Biochemist: The target is a DUF4158 domain-containing protein from Actinomycetes.

Target sequence: MSEKMFSEEQLEQLRSFPEISADELIRYFTPTSADVAFVDPGRGRRSVDQLGMLVQLCTLPWLGFVPDDVASAPPAAVARVAERLGVSPAALSLYGHRAQTRSDHLGQVAKYLEWQTAPAGSRAGTVPAGSGDGA

Starting nanobody, numbered sequentially rather than by an antibody scheme: QVQLQESGGGLVQPGGSLRLSCAASGFGIAHLAMSWVRQAPGEGREWVSTIRNHGDKKYYADSVKGRFTIARDNVKNTLYLLMDSLKSDDTAVYYCARILSMSESFNYWGQGTQVTVSS

Computed backbone of the complex, before any changes:
Amino acid sequence: MSEKMFSEEQLEQLRSFPEISADELIRYFTPTSADVAFVDPGRGRRSVDQLGMLVQLCTLPWLGFVPDDVASAPPAAVARVAERLGVSPAALSLYGHRAQTRSDHLGQVAKYLEWQTAPAGSRAGTVPAGSGDGA
Amino acid sequence: QVQLQESGGGLVQPGGSLRLSCAASGFGIAHLAMSWVRQAPGEGREWVSTIRNHGDKKYYADSVKGRFTIARDNVKNTLYLLMDSLKSDDTAVYYCARILSMSESFNYWGQGTQVTVSS
Repeated sequence: MSEKMFSEEQLEQLRSFPEISADELIRYFTPTSADVAFVDPGRGRRSVDQLGMLVQLCTLPWLGFVPDDVASAPPAAVARVAERLGVSPAALSLYGHRAQTRSDHLGQVAKYLEWQTAPAGSRAGTVPAGSGDGA
Repeated sequence: QVQLQESGGGLVQPGGSLRLSCAASGFGIAHLAMSWVRQAPGEGREWVSTIRNHGDKKYYADSVKGRFTIARDNVKNTLYLLMDSLKSDDTAVYYCARILSMSESFNYWGQGTQVTVSS
């Protein structure tokens, strides 16, 4: 039977985490001290939010995007991240109930990763007006 | 500076074919899922297709499934959309986009390339 639009089932496939290999687990789910400081800036961010953000931060380089159901991340990956933060991996089940909060966190994560690669003072996605000499 | 530059649009008859390209500069696409979205006159943006960073999974809107093929060349830092069996409903500006999540806003997209399907 022909599909009318991409169904919610097809979109849901993009929302799911794939299985993670042992090599991927070590390569992508080993947050640095800088990563931990980013999610816990000393401003009273809840442990649930720290964990959710750090899972997103590790997932983005791994998959190229972050599935919407962050709480369904591979248990071994969540355990590694939670251990680094000193929080229970079970706390992740409380994360992502509000799509706005999850989306805001992903935006901050993406900006953080771009900051590590961008020259100081640059704006992502924006190009200053060209000089009179460029063309 | 981060940029996405689309090209390959044009005027084509129904049933025709086009190949869109999107050249990325200022960042590498090899580690990112990449998408095409489109916007017809007077309408909101419509998601068209997504390809994961390794190219192992490709996703399409029902309206284009079987007619469009998304592809990537990570060495050339370029995303493609191969469009066959074009219909008048495919008339839109097509944008290349970096997508972070299906429920999120897009961080970057280009200026777009116009595709017009008209007899």

Structural biologist: Every structure and binding outcome here is a prediction, with no measurements behind it.

Biochemist: Should I worry that p.Ser105Glu in the binder might wreck binding?

Structural biologist: No, predicted binding stays about the same. Ser105, in CDR3, has no steady target contact to lose, and the glutamate version can't be placed reliably. The starting sequence remains the working design.

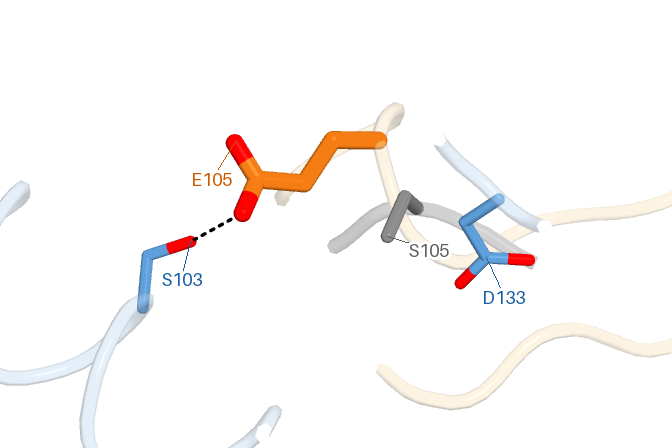
The p.Ser105Glu swap, old side chain gray and new orange, with target Ser103 and Asp133 in blue. In every panel, a dashed line is a polar contact in that particular model; the text counts only contacts that most of the models share.

Biochemist: What would you anticipate from p.Gly28Asn?

Structural biologist: A predicted improvement, so it's kept. Neither residue makes steady target contact from this CDR1 position, but the binder shifts and its His31 settles against target Thr117. The benefit may be indirect, perhaps because replacing glycine restricts the loop.

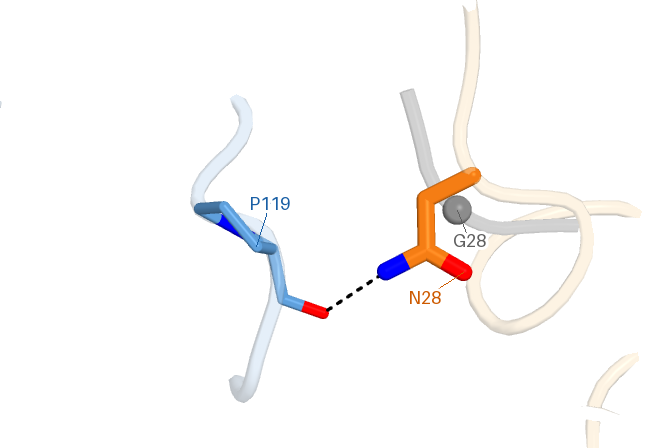
The p.Gly28Asn swap with target Pro119.

Biochemist: What do p.Leu32Gln and p.Ala33Tyr together do to affinity?

Structural biologist: They're predicted to reduce it, and both are dropped. In CDR1, Leu32 only grazes target Gly64, but Ala33 forms a backbone hydrogen bond with that glycine and nestles against it and target Phe65. Tyrosine may be too bulky there, though the new pose is uncertain and either swap could be responsible.

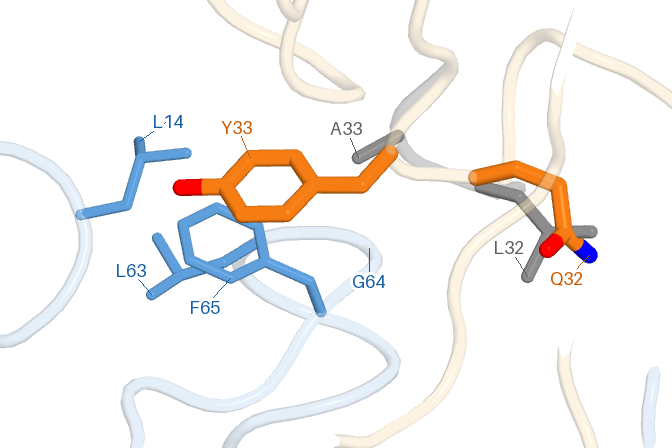
The p.Leu32Gln and p.Ala33Tyr swaps, laid onto the earlier pose, with target Leu14, Leu63, Gly64 and Phe65.

Biochemist: Up, down or flat: where does binding go with p.His31Arg, p.Asn53Phe and p.Met102Tyr?

Structural biologist: Down, by prediction, so the working design stands. Binder His31 rests on target Thr117, and binder Met102 on target Phe6 and Leu14. CDR2's Asn53 lies against target Leu63 and Gly64 and hydrogen-bonds to the backbone of Pro61, which a phenylalanine side chain cannot do. Without a dependable new pose, I can't apportion blame.

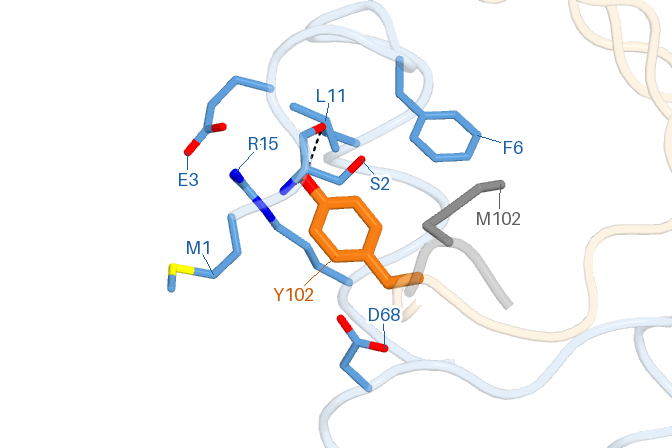
The p.Met102Tyr swap with target Phe6, Leu11, Arg15 and Asp68.

Biochemist: Would a design with p.Ser105Glu and p.Phe106Tyr beat the working design?

Structural biologist: Probably not; they're predicted to be even, and neither swap is kept. Binder Ser105 only brushes target Ser103, whereas glutamate hydrogen-bonds to it and target Gln100, but sits near the target's negative Asp104. Binder Phe106 contacts target Leu106 and Gly107; tyrosine retains only Gly107. The pose shifts, and gains and losses may cancel.

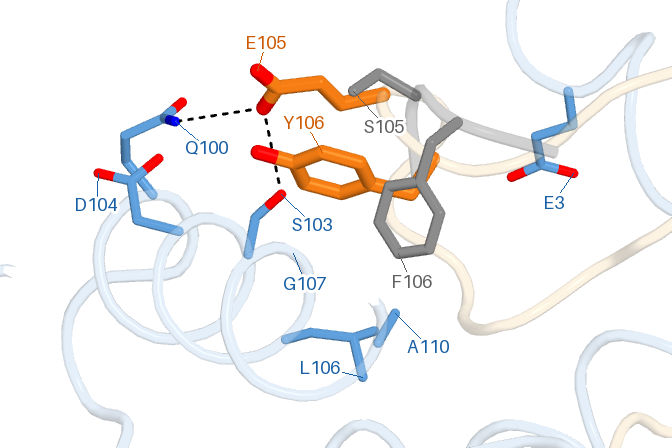
The p.Ser105Glu and p.Phe106Tyr swaps with target Gln100, Ser103, Asp104, Leu106 and Gly107.

Biochemist: How would you describe the impact of p.His31Asn, p.Met102Pro and p.Ser103Glu?

Structural biologist: Positive in the prediction, and all three carry forward. Binder residue 31 leaves target Thr117 and just skims Leu60 and Gly64. In CDR3, proline keeps methionine's contact with target Leu14, trading Phe6 for Leu11 and Asp68. Where serine made only glancing contacts, binder Glu103 forms a salt bridge with target Arg102 and a backbone hydrogen bond to Asp68, despite their like charges. The pose also shifts, pairing the backbones of binder Asn53 and target Leu63. No single swap can take the credit.

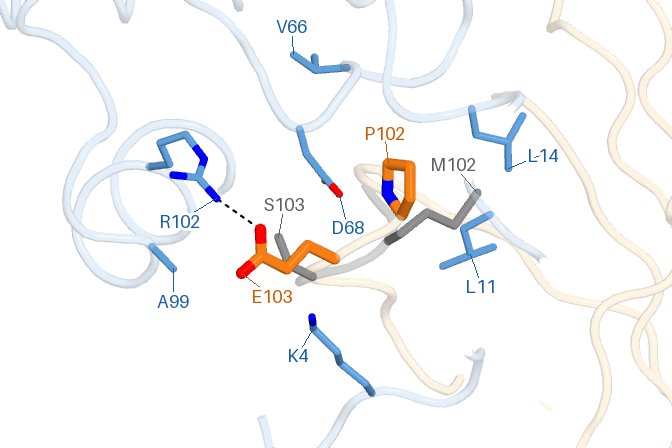
The p.Met102Pro and p.Ser103Glu swaps with target Lys4, Leu11, Leu14, Asp68 and Arg102.

Biochemist: Is there reason to fear that p.Leu32Phe with p.Arg52Ile harms binding?

Structural biologist: No, they're expected to enhance it, and both join the working design. Binder Leu32 hardly reached the target, while phenylalanine lies against target Leu60, Ala110 and Leu113. In CDR2, isoleucine exchanges arginine's contacts with target Pro18 and Leu63 for Phe65. Both put hydrophobic side chains on hydrophobic surface, which plausibly helps. As the binder resettles, its His54 also gains a hydrogen bond to target Glu24, giving up those to Tyr28 and Pro61.

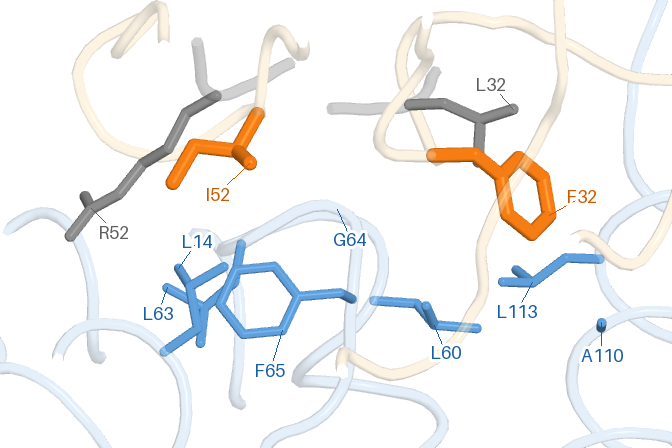
The p.Leu32Phe and p.Arg52Ile swaps with target Leu60, Phe65, Ala110 and Leu113.

Biochemist: What outcome would you expect from p.Asn31Gln and p.Ile99Val?

Structural biologist: A decline in predicted binding, so neither stays. Binder Asn31 sits against target Pro61, whereas the longer glutamine merely grazes that area. In CDR3, valine still meets target Phe6, as isoleucine does, but is smaller. Looser packing at either site could explain it.

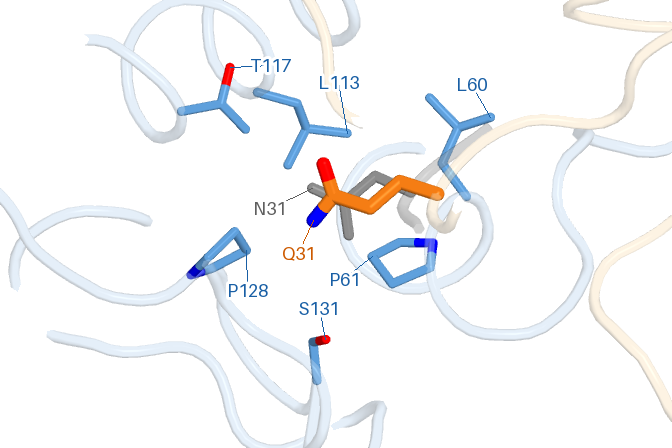
The p.Asn31Gln swap with target Leu60, Pro61, Leu113 and Thr117.

Biochemist: What happens to affinity with p.Ala30Arg and p.Ala33Lys?

Structural biologist: It's predicted to fall sharply, and both are discarded. Binder Ala30 lightly touches target Pro61, while Ala33 lies backbone to backbone with target Gly64. No trustworthy pose emerges for the long, charged replacements. As with tyrosine, I suspect position 33 lacks room, though neither design changes it alone.

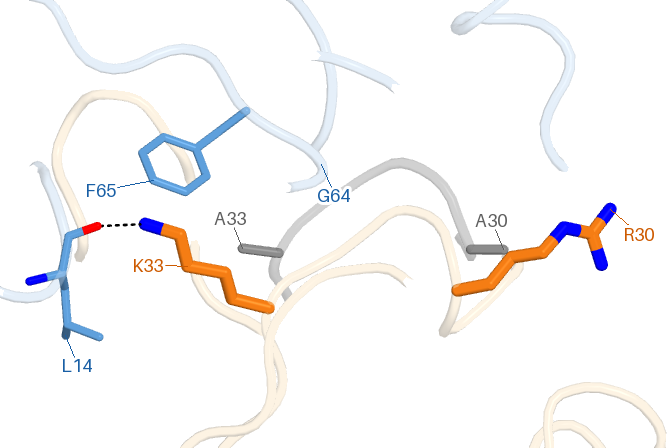
The p.Ala30Arg and p.Ala33Lys swaps with target Leu14, Gly64 and Phe65.

Biochemist: Up, down or flat for p.Asn28Asp with p.Tyr59Arg?

Structural biologist: Down, as modelled; the working design is unchanged. Binder Asp28 meets target Thr117 more fully than asparagine did. In CDR2, Tyr59's packing against target Gln10 gives way to an arginine hydrogen bond with target Gln13. Losing the ring may cost more than that bond returns, but the contacts don't settle it.

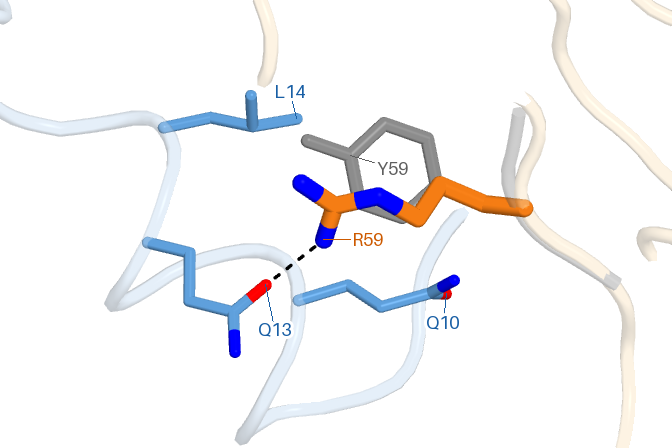
The p.Tyr59Arg swap with target Gln10, Gln13 and Leu14.

Biochemist: If built, would a design with p.His54Phe and p.Ile99Leu outdo the working design?

Structural biologist: Probably not; it's predicted to fall short and is set aside. At binder position 54, phenylalanine keeps histidine's contacts with target Pro18, Trp62 and Leu63 but cannot hydrogen-bond to Glu24. Binder Leu99 adds target Phe65 to the existing Phe6 contact, and binder Glu103 switches its salt bridge from target Arg15, its current partner, to Arg102. The missing hydrogen bond is my leading suspect.

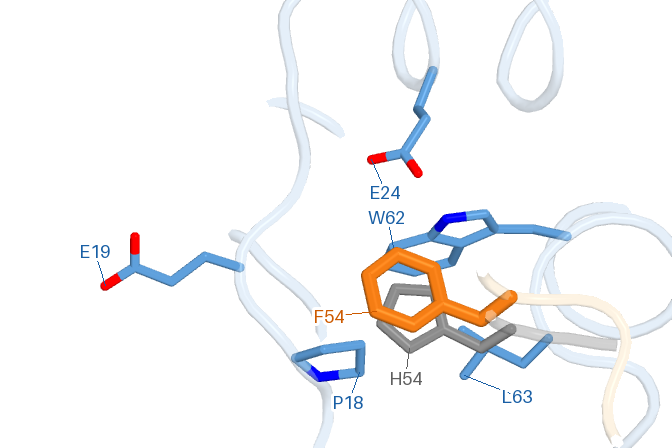
The p.His54Phe swap with target Pro18, Glu24, Trp62 and Leu63.

Biochemist: What's the impact of p.Pro102Met and p.Glu103Ser?

Structural biologist: Negligible, according to the prediction, so Pro102 and Glu103 stay. The restored methionine keeps proline's contacts with target Leu14 and Phe65 and adds Phe6. Serine loses the salt bridge to target Arg15, but replaces a like-charge approach to Asp68 with a hydrogen bond. Those trades seem to balance.

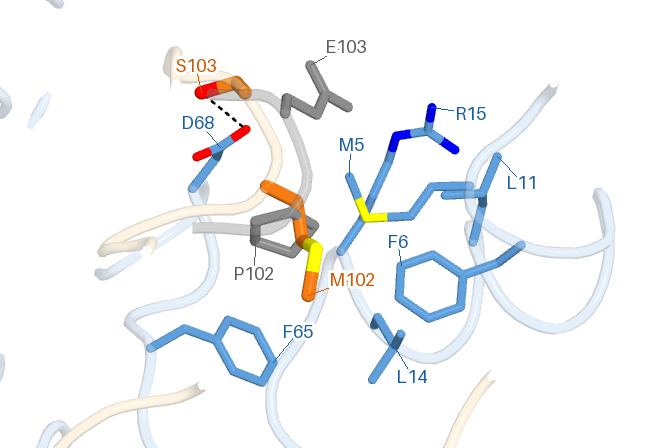
The p.Pro102Met and p.Glu103Ser swaps with target Phe6, Leu14, Arg15, Phe65 and Asp68.

Biochemist: Should I worry about combining p.Phe27Gln, p.Asn28Asp and p.Tyr59His?

Structural biologist: Yes, binding is predicted to worsen greatly, and none is kept. Binder positions 27 and 28 lose their faint contacts with target Glu114 and Thr117. Binder His59 only skims target Gln10, where tyrosine packed, and binder Phe32 loses target Leu113. Removing Phe27 might unsettle CDR1, but both designs that combine Asp28 with a Tyr59 replacement fare worse, so the cause is unresolved.

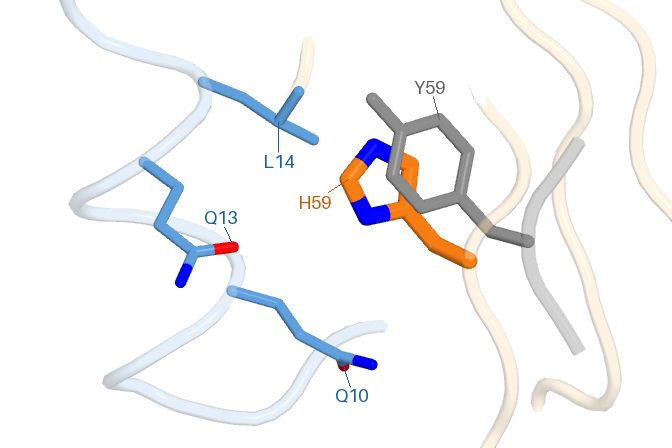
The p.Tyr59His swap with target Gln10, Gln13 and Leu14.

Biochemist: What would you anticipate from p.Ile99Phe and p.Glu104Val?

Structural biologist: Better predicted binding, and both are adopted. Binder Ile99 contacts target Phe6, while phenylalanine spans Phe6, Leu14 and Phe65, perhaps filling that hydrophobic patch better than isoleucine, valine or leucine. Binder Val104 rests against target Ser103, where glutamate hydrogen-bonded. Framework Arg45 and Trp47 also gain backbone hydrogen bonds with target Lys4, although the salt bridge to target Arg15 goes. Either swap could contribute.

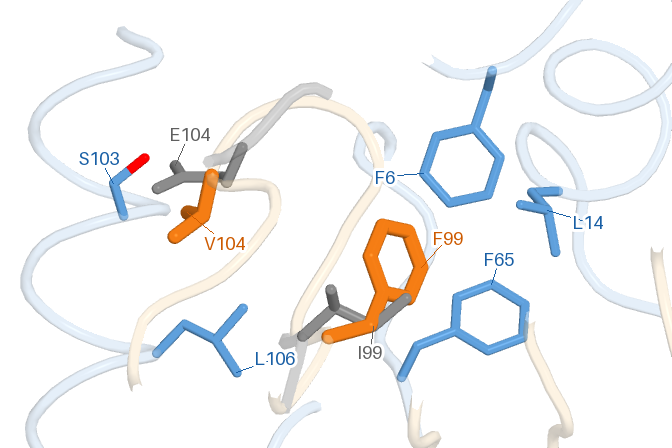
The p.Ile99Phe and p.Glu104Val swaps with target Phe6, Leu14, Phe65 and Ser103.

Biochemist: What does p.Phe32Gly do to affinity?

Structural biologist: It greatly reduces predicted affinity, so Phe32 stays. Glycine gives up the ring's packing against target Leu60, Ala110 and Leu113 and scarcely reaches Gly64. The binder shifts, and its Arg45 loses the backbone bond to target Lys4. Since this swap comes alone, it's good evidence that the ring anchors the modelled interface.

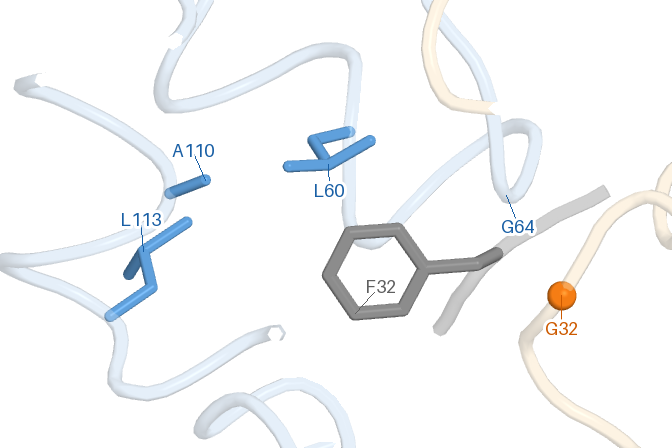
The p.Phe32Gly swap with target Leu60, Gly64, Ala110 and Leu113.

Biochemist: Which design comes out best overall?

Structural biologist: The one carrying p.Gly28Asn, p.His31Asn, p.Leu32Phe, p.Arg52Ile, p.Ile99Phe, p.Met102Pro, p.Ser103Glu and p.Glu104Val. It's predicted to bind far better than the start, with a confidently modelled interface.

Its sequence: QVQLQESGGGLVQPGGSLRLSCAASGFNIANFAMSWVRQAPGEGREWVSTIINHGDKKYYADSVKGRFTIARDNVKNTLYLLMDSLKSDDTAVYYCARFLSPEVSFNYWGQGTQVTVSS

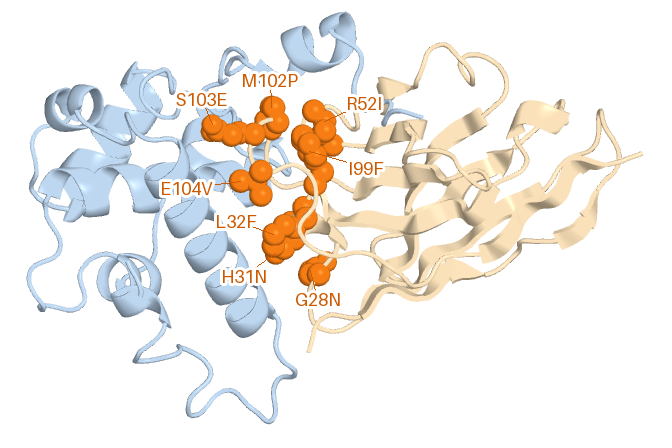
The final complex, target pale blue and binder pale orange, with side chains that differ from the start as orange spheres.

Biochemist: So what does this target want from a binder?

Structural biologist: The predictions favor aromatic rings on two hydrophobic patches: binder Phe32 against target Leu60, Ala110 and Leu113, and binder Phe99 against target Phe6, Leu14 and Phe65, with binder Ile52 also covering Phe65. Phe32 has the most direct support. Backbone hydrogen bonds join binder Ala33, Asn53 and Leu100 to target Gly64, Leu63 and Val66 respectively, and the framework to target Lys4.

Around that core, they favor binder Asn28 over glycine, a histidine at 54 that both packs and hydrogen-bonds to target Glu24, and tyrosine at 59. Binder positions 102 and 103 accept either proline with glutamate or methionine with serine, and glutamate at 105 shows no benefit. They argue against removing the ring at 32 and, more tentatively because those swaps come in combinations, against enlarging Ala33, replacing Tyr59, or putting phenylalanine at the hydrogen-bonding positions 53 and 54.